Engineer: The target is HrpB1, a type III secretion protein from Burkholderiales: MSLTKCSNRLVSALIEALMFGAKHGHIEQSERLLAALHVLRPDFVELHAYDAWLMIRRRDFAEAVRLLRPLEQRTLRGSFGPYVAALLAVSLCGLDDPAWRVYANEVATRNEDPDSVELVMTLMGKQGSAAKPAAEVQIDRGELQKLMQHRHLRA

The starting binder is a nanobody: EVQLVESGGGLVQAGGSLRLFCAASGFTVSSYRMSWLRQAPGKRREWVALIASSGFTVYADSVKDRFTISRDNAKNTVSLQMNSLKPEDTAIYFCARGGRLFAGTTDDAYDYWGQGTQVTVSS

The predicted pose of the binder on its target:
Amino acid sequence: MSLTKCSNRLVSALIEALMFGAKHGHIEQSERLLAALHVLRPDFVELHAYDAWLMIRRRDFAEAVRLLRPLEQRTLRGSFGPYVAALLAVSLCGLDDPAWRVYANEVATRNEDPDSVELVMTLMGKQGSAAKPAAEVQIDRGELQKLMQHRHLRA
Amino acid sequence: EVQLVESGGGLVQAGGSLRLFCAASGFTVSSYRMSWLRQAPGKRREWVALIASSGFTVYADSVKDRFTISRDNAKNTVSLQMNSLKPEDTAIYFCARGGRLFAGTTDDAYDYWGQGTQVTVSS
């Protein structure tokens, strides 16, 4: 039986289960489900954005950057382009790397995806508009997680 | 091939100004993130400023409001205007190109580097 013949509705339902598990702290189970999704849709490169999101949940920001960098170079379907850029901003901010502002500026300026714009605006707002750069403010993982959970429902 | 050549370094009194230039060949500067970094004697290389392909600029806190990064697309150059120089700005200044598969401002974000130009600020 070819697993690649699973319907798009089934794949969408599995993505919803993935994000539900991650929202409720079942990170390991979400990672296993995501691994299965990679088997079901090997050419769905946008699934790596969810891998990076789970890495961010674990505070593995450096690994998230390493995974997201190649995705930045590709043309991605739907809203995944701005989403990848927003996840790069989050990850670099978590590393105290000021390059996060380049990605945040790109997402906000292009204004192509409202959820991605909201994410980077929240990130910029936690740094204060007249205050210090993001490198001086700790990222509230819980707040980022709430914003990221909303995003997956639009894939 | 891809080459970055810095110039404009030298000796300057504290409070003075200096302008560095980075001449690029083998690629178009406006297609890449371009950075200036510096390394003082006995210290780690630190990022100073970047200019994104869009023209958006970012600065290290230590140089913000004193240094200005810019580029001249017609001459394919990147510049760093340094005003109100302090002795702690003394360093070798490097121009670096952000790699297409790399992100961030740390040394591993760059695929090509210039040889560096010395800036010495005396009191």
């Amino acid at each position: 039986m070819s697993l690649t013949k699973c319907s798009n509705r089934l794949v969408s339902a599995l993505i919803e289960a993935l994000m539900f598990g991650a929202k409720h702290g079942h990170i390991e189970q979400s990672e296993r489900l995501l691994a299965a999704l990679h088997v079901l849709r090997p050419d769905f490169v946008e699934l790596h954005a969810y891998d990076a999101w789970l890495m961010i949940r674990r505070r593995d920001f450096a690994e998230a950057v390493r995974l997201l960098r190649p995705l930045e170079q590709r043309t991605l379907r739907g809203s995944f382009g701005p989403y990848v850029a927003a996840l790069l901003a989050v990850s670099l901010c978590g590393l105290d790397d000021p390059a996060w502002r380049v990605y945040a500026n790109e997402v906000a300026t292009r204004n192509e995806d409202p959820d991605s714009v909201e994410l980077v605006m929240t990130l910029m707002g936690k740094q204060g508009s007249a205050a210090k750069p993001a490198a001086e403010v700790q990222i509230d993982r819980g707040e980022l997680q709430k914003l990221m959970q909303h995003r997956h429902l639009r894939a | 091939e891809v080459q970055l050549v810095e110039s404009g370094g030298g000796l300057v009194q504290a409070g003075g100004s200096l302008r560095l230039f980075c001449a690029a060949s083998g690629f178009t500067v406006s297609s890449y993130r371009m950075s200036w970094l510096r390394q003082a004697p006995g210290k780690r290389r630190e990022w100073v400023a970047l200019i994104a392909s869009s023209g958006f600029t970012v600065y290290a806190d230590s140089v913000k409001d004193r240094f200005t990064i810019s580029r001249d697309n017609a001459k394919n150059t990147v510049s760093l205007q340094m005003n109100s120089l302090k002795p702690e700005d003394t360093a070798i200044y490097f121009c670096a190109r952000g790699g297409r598969l790399f992100a961030g401002t740390t040394d591993d974000a760059y695929d090509y580097w210039g040889q560096g130009t010395q800036v010495t600020v005396s009191s």

Where does it sit?

Analyst: On a mostly helical patch. With residues numbered sequentially along each chain, binder Trp47 and Val58 rest on target Pro98, and binder Leu50 and Phe56 on target Val102. The CDR3 loop spans target Arg69, Gln73, Tyr103 and Asp97 to Ala99. All structures and binding outcomes here are computed predictions, not measurements.

Engineer: What do Phe56His and Val58Ile do in the first trial?

Analyst: The variant is predicted to bind far worse. In the baseline, our best design so far, these CDR2 residues cover target Pro98, Arg101, Val102 and Asn105. Afterward, no reliable pose emerges. Histidine's polarity or isoleucine's extra bulk could be responsible.

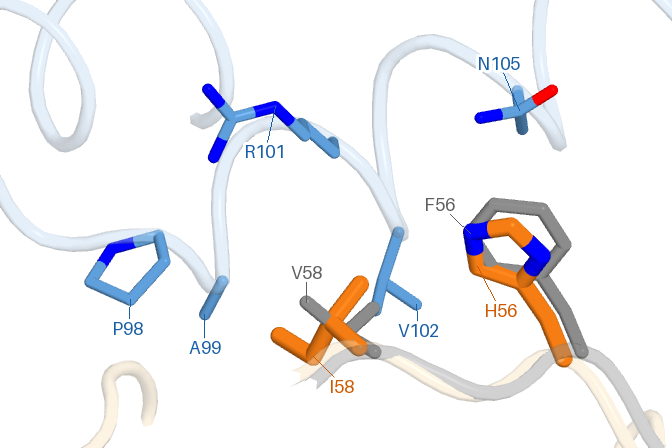
Phe56His and Val58Ile near target Pro98, Arg101, Val102 and Asn105, with old side chains gray, new ones orange and target residues blue. The close-ups each come from a single predicted structure, whose polar contacts are dashed; the description keeps to bonds found in a majority of the models.

Engineer: And Thr105Pro, in CDR3?

Analyst: A large predicted loss. Binder Thr105 lies against target Asp97, Pro98 and Ala99, hydrogen bonding to the aspartate through both backbone and side chain. Proline has neither an amide hydrogen nor a hydroxyl, which may be why the binder can no longer be placed with confidence.

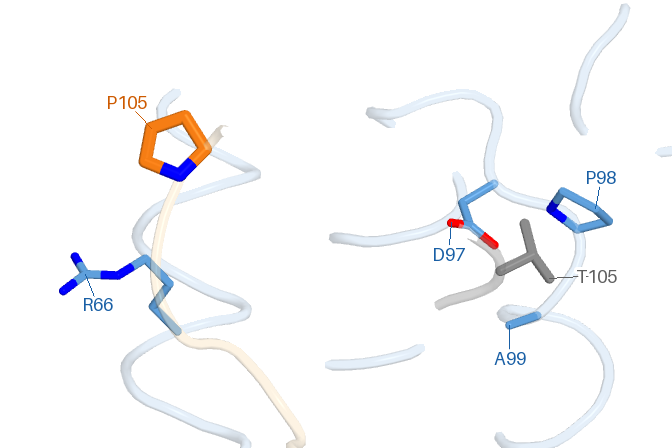
Thr105Pro overlaid on the earlier pose, beside target Asp97, Pro98 and Ala99.

Engineer: What about Leu101Phe?

Analyst: It is predicted to bind better and becomes the baseline. This CDR3 leucine touches target Gln73 and makes a backbone hydrogen bond to Arg69. Phenylalanine gives up that bond but lies against both Glu72 and Gln73, so its broader surface may compensate.

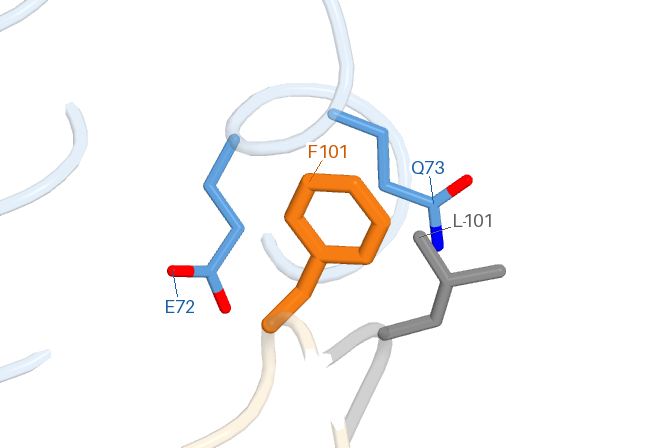
Leu101Phe by target Glu72 and Gln73, with the old binder overlaid on the new pose.

Engineer: How do Phe102Tyr and Asp108Ser, both in CDR3, fare?

Analyst: Predicted binding is about the same, so the baseline stays. Binder Phe102 touches target Val65, Arg69 and Leu92, while tyrosine keeps only Arg69. Binder Asp108's salt bridge to Arg69 disappears, as do binder Ala103's contacts with target Val102 and Tyr103. The contacts don't explain why this costs so little.

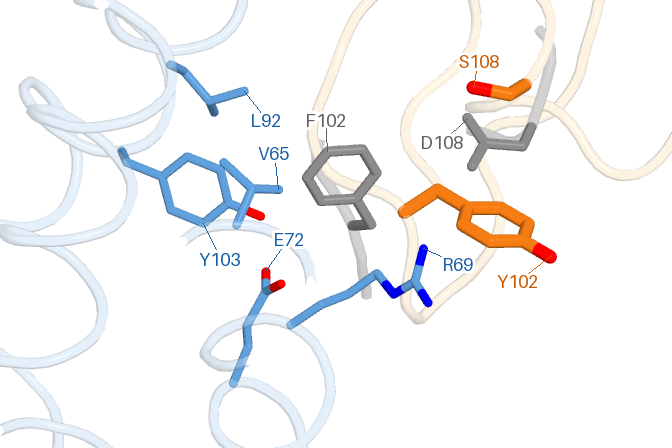
Phe102Tyr and Asp108Ser with target Val65, Arg69 and Leu92.

Engineer: Suppose Phe56His comes with Asp108Tyr?

Analyst: That design is far less likely to bind, by the model. No dependable pose replaces the one where Phe56 covers target Val102 and Asp108 pairs with target Arg69. The previous trial tolerates losing that salt bridge, so suspicion falls on histidine, though tyrosine's bulk could also matter.

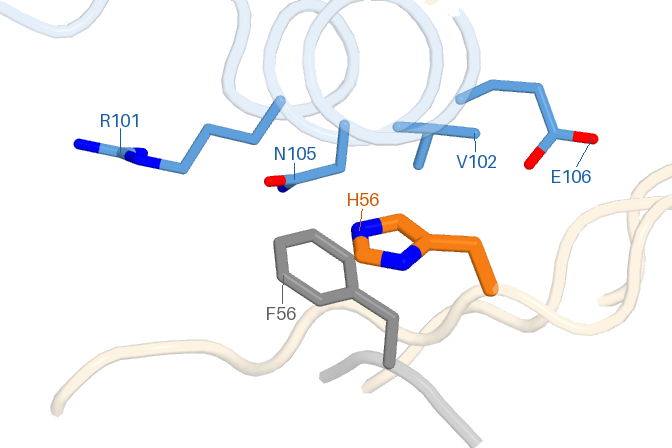
Phe56His beside target Arg101, Val102 and Asn105.

Engineer: What does Ala103Tyr do alone?

Analyst: Predicted binding is much weaker. The binder's alanine fits against target Val102 and Tyr103, with a backbone hydrogen bond to the latter. The variant has no convincing placement, suggesting that a large ring is hard to accommodate among these particular neighbors.

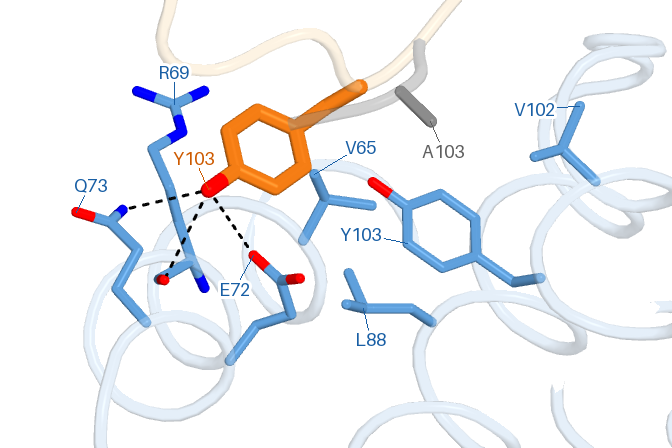
Ala103Tyr amid target Arg69, Glu72, Val102 and Tyr103.

Engineer: And Phe101Gln together with Phe102Ser?

Analyst: A predicted gain, and both swaps carry forward. The rings' packing against target Glu72, Gln73, Val65, Arg69 and Leu92 is lost. Binder Gln101 only grazes Arg69 and Glu72, while Ser102 makes a backbone hydrogen bond to target Tyr103 in place of binder Ala103, which also leaves target Val102. Polar residues may suit this charged area, but neither swap can be credited separately.

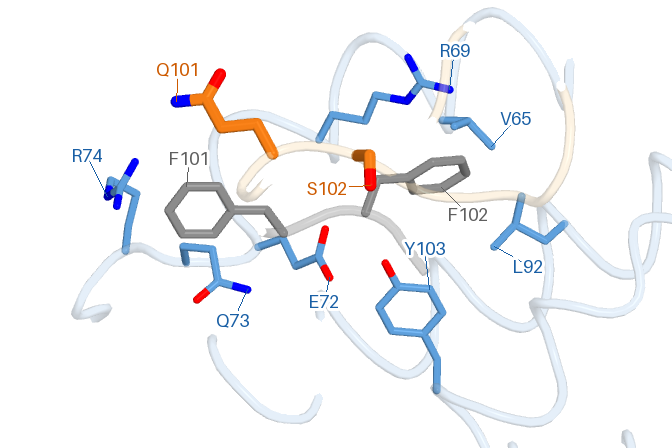
Phe101Gln and Phe102Ser near target Arg69, Glu72, Gln73 and Tyr103.

Engineer: From there, what about Ser102Met and Thr105His?

Analyst: The pair is predicted to bind far worse, and its pose is uncertain. In the baseline, Ser102 bonds to target Tyr103 and Thr105 bonds twice to target Asp97. Histidine probably cannot reproduce threonine's compact arrangement, although methionine may contribute.

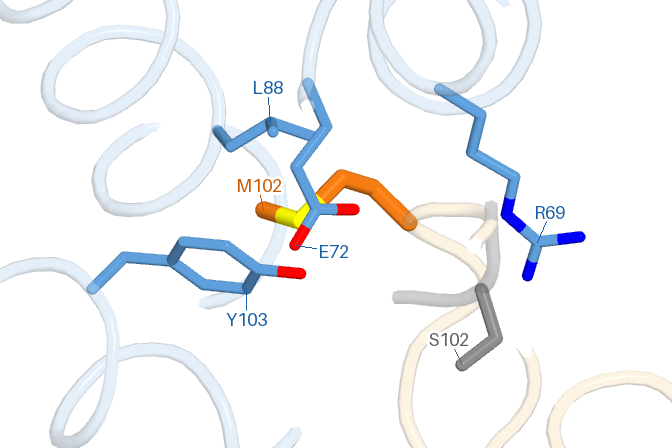
Ser102Met overlaid on the earlier pose, near target Arg69, Glu72 and Tyr103.

Engineer: Ser102Gly with Gly104Asn?

Analyst: This brings a large predicted loss, with no trustworthy pose. Binder Gly104 only brushes target Leu92, Asp97 and Ala99. Asparagine there might reshape the loop, or glycine at 102 might loosen the backbone that bonds to target Tyr103.

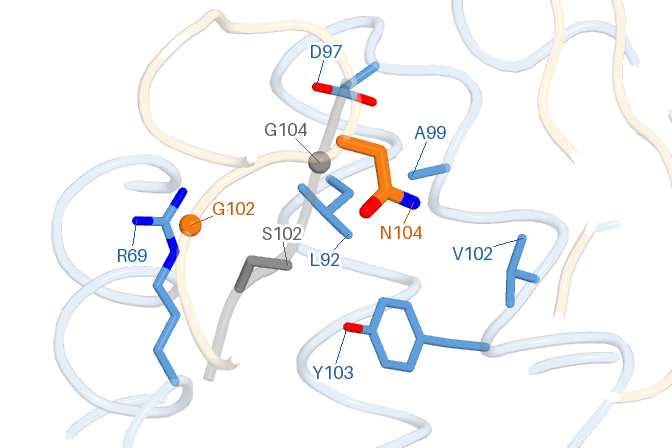
Ser102Gly and Gly104Asn overlaid on the earlier pose, by target Leu92, Asp97, Ala99 and Tyr103.

Engineer: Back in CDR2, how does Phe56Leu do?

Analyst: Predicted binding is weaker. Leucine retains contact with target Val102 and Asn105 but loses Arg101. Since this swap comes alone, it suggests that hydrophobicity is only part of the requirement: the ring's reach and flat face probably help it cover the arginine.

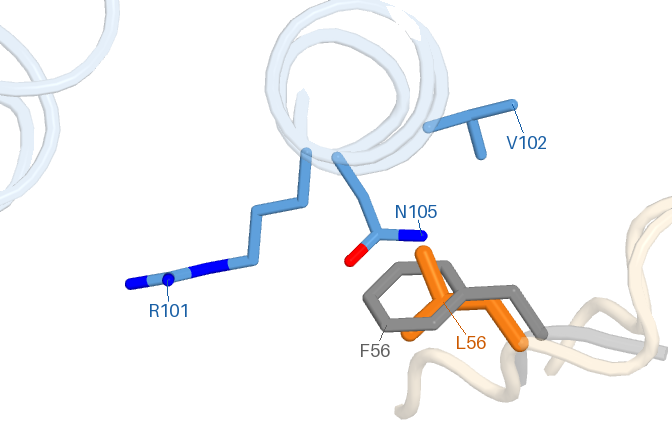
Phe56Leu against target Arg101, Val102 and Asn105.

Engineer: What happens with Ser102Phe plus Ala103Tyr?

Analyst: By the model, it is much less likely to bind. Binder position 102 keeps its backbone bond to target Tyr103. The new tyrosine leaves that residue for target Arg69, Glu72 and Leu88, hydrogen bonding to the first two, and binder Gln101 gains a bond to target Gln73. These plausible contacts don't explain the loss.

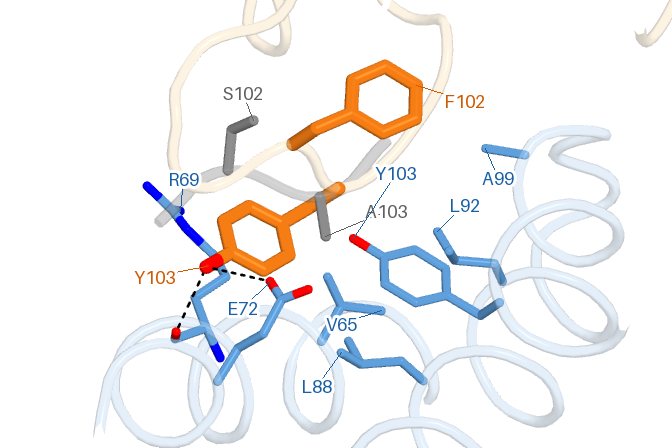
Ser102Phe and Ala103Tyr among target Arg69, Glu72, Leu88 and Tyr103.

Engineer: And Phe56Ser with Gln101Tyr?

Analyst: Predicted binding is far weaker. Serine merely skims target Val102 and Glu106, while tyrosine at 101 settles on target Pro70. Binder Leu50 and Val58 lose their hold on target Val102 and Arg101, respectively. Binder Ser102's backbone bond moves from target Tyr103 to Arg69, and binder Arg33 approaches that same positive charge. Removing the Phe56 ring may unsettle the whole interface, though the swaps aren't separated.

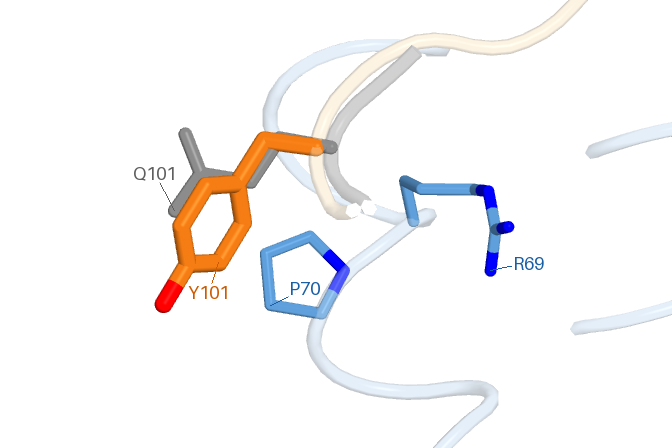
Gln101Tyr by target Arg69 and Pro70, with the old binder overlaid on the new pose.

Engineer: How does Thr105Tyr compare with the baseline?

Analyst: It is predicted to bind much worse. The threonine's two hydrogen bonds to target Asp97 and its fit against Pro98 and Ala99 give way to an unresolved pose. Tyrosine also has a hydroxyl, but carries it at the far end of a large ring, probably too far out to serve the same role.

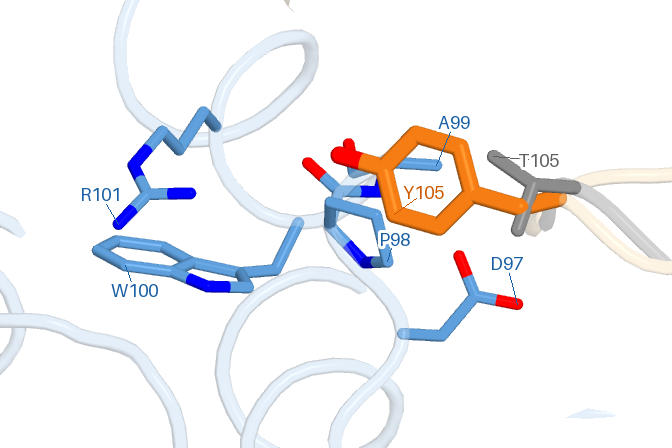
Thr105Tyr overlaid on the earlier pose, near target Asp97, Pro98 and Ala99.

Engineer: What about Arg33Thr, in CDR1, with Ala103Tyr?

Analyst: This design is predicted to bind better and becomes the baseline. Binder Arg33's hydrogen bond to target Tyr103 goes, and threonine makes no lasting contact. The binder's new tyrosine lies against target Val102, Tyr103 and Glu106, hydrogen bonding to Glu106 while its backbone bonds to target Arg69 and Tyr103. Binder Ser102 trades its backbone bond for hydrogen bonds to target Arg69 and Glu72.

Engineer: Why does the same tyrosine behave differently here?

Analyst: Removing the long arginine may free room for it. However, both earlier Ala103Tyr variants also carry Phe102, so having serine there could matter too.

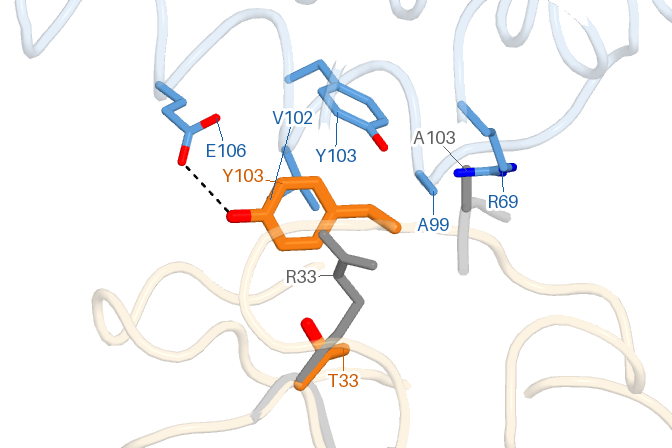
Arg33Thr and Ala103Tyr by target Arg69, Val102, Tyr103 and Glu106, with the old binder overlaid on the new pose.

Engineer: What does Ser102Arg do?

Analyst: Predicted binding is essentially unchanged, so serine stays. In place of serine's hydrogen bonds to target Arg69 and Glu72, arginine lies against both, forms a salt bridge with Glu72 and bonds to the backbone of Arg69. It also puts a positive charge beside Arg69's own, so attraction and repulsion may cancel.

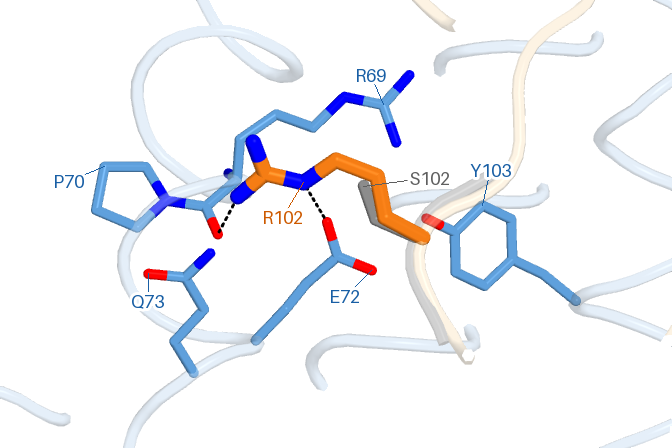
Ser102Arg beside target Arg69 and Glu72.

Engineer: And Tyr103Val with Gly104Met?

Analyst: The model finds it about as likely to bind, and the baseline holds. Valine keeps both backbone bonds and the contacts with target Val102 and Tyr103, adding Ala99 but losing Glu106. Methionine reaches target Leu92, where glycine makes only glancing contacts nearby. Binder Leu50 leaves target Val102, and binder Ser102 touches target Arg69 without bonding to it. The new hydrophobic contacts may offset those losses.

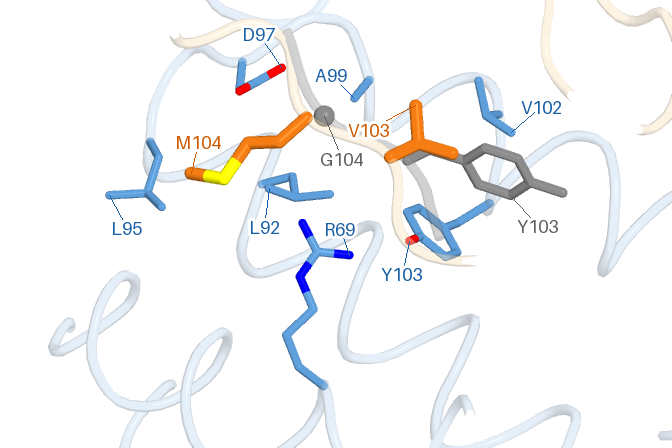
Tyr103Val and Gly104Met among target Leu92, Ala99, Val102 and Tyr103.

Engineer: How about Ser102Glu with Tyr103Leu?

Analyst: A predicted loss. Leucine preserves the backbone bonds and still meets target Val102 and Tyr103, but not Glu106. Glutamate gives up serine's side-chain bonds, rests on target Arg69, bonds to Gln73, and makes backbone bonds to Glu72 and Tyr103. Binder Ala52 and Gln101 gain contact with target Val102 and Glu72, respectively. Those additions apparently fall short, perhaps because losing Glu106 is compounded by placing a negative charge near Glu72.

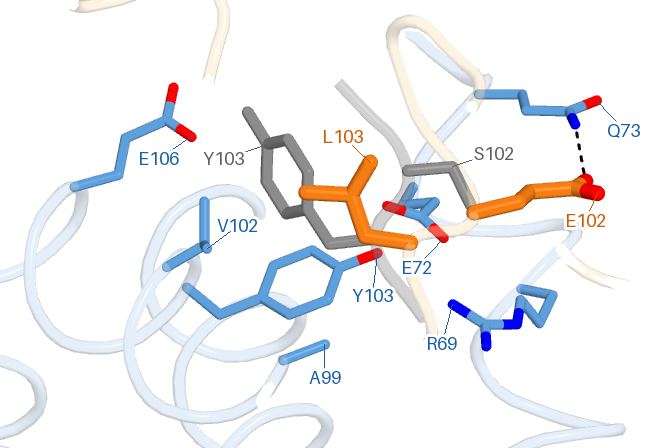
Ser102Glu and Tyr103Leu near target Arg69, Glu72, Gln73, Tyr103 and Glu106.

Engineer: Which design comes out best overall?

Analyst: The one carrying Arg33Thr, Leu101Gln, Phe102Ser and Ala103Tyr. It is predicted to bind far better than the start, with a confidently modelled interface: EVQLVESGGGLVQAGGSLRLFCAASGFTVSSYTMSWLRQAPGKRREWVALIASSGFTVYADSVKDRFTISRDNAKNTVSLQMNSLKPEDTAIYFCARGGRQSYGTTDDAYDYWGQGTQVTVSS

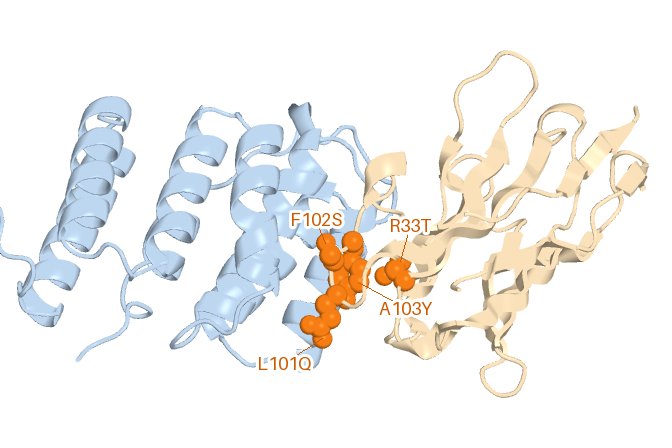
The final complex, with the target pale blue, the binder pale orange and the side chains that differ from the start as orange spheres.

Engineer: So what does this target want from a binder?

Analyst: The predictions favor a hydrophobic cover for target Pro98, Arg101 and Val102, supplied by binder Trp47, Leu50, Val58 and a phenylalanine at 56. They also favor a compact threonine at binder position 105, bonding twice to target Asp97. Every variant that replaces that phenylalanine or threonine fares worse.

Facing target Arg69 and Glu72, they prefer the polar pair Gln101 and Ser102 to two phenylalanines, and tolerate arginine at 102. At binder position 103, they favor a tyrosine reaching target Glu106, seen only alongside Thr33 and Ser102, though valine paired with Met104 does about as well.

They argue against smaller or more polar residues at binder position 56, proline or bulky rings at 105, glutamate at 102 combined with leucine at 103, and tyrosine at 103 while the binder still carries Arg33 and Phe102.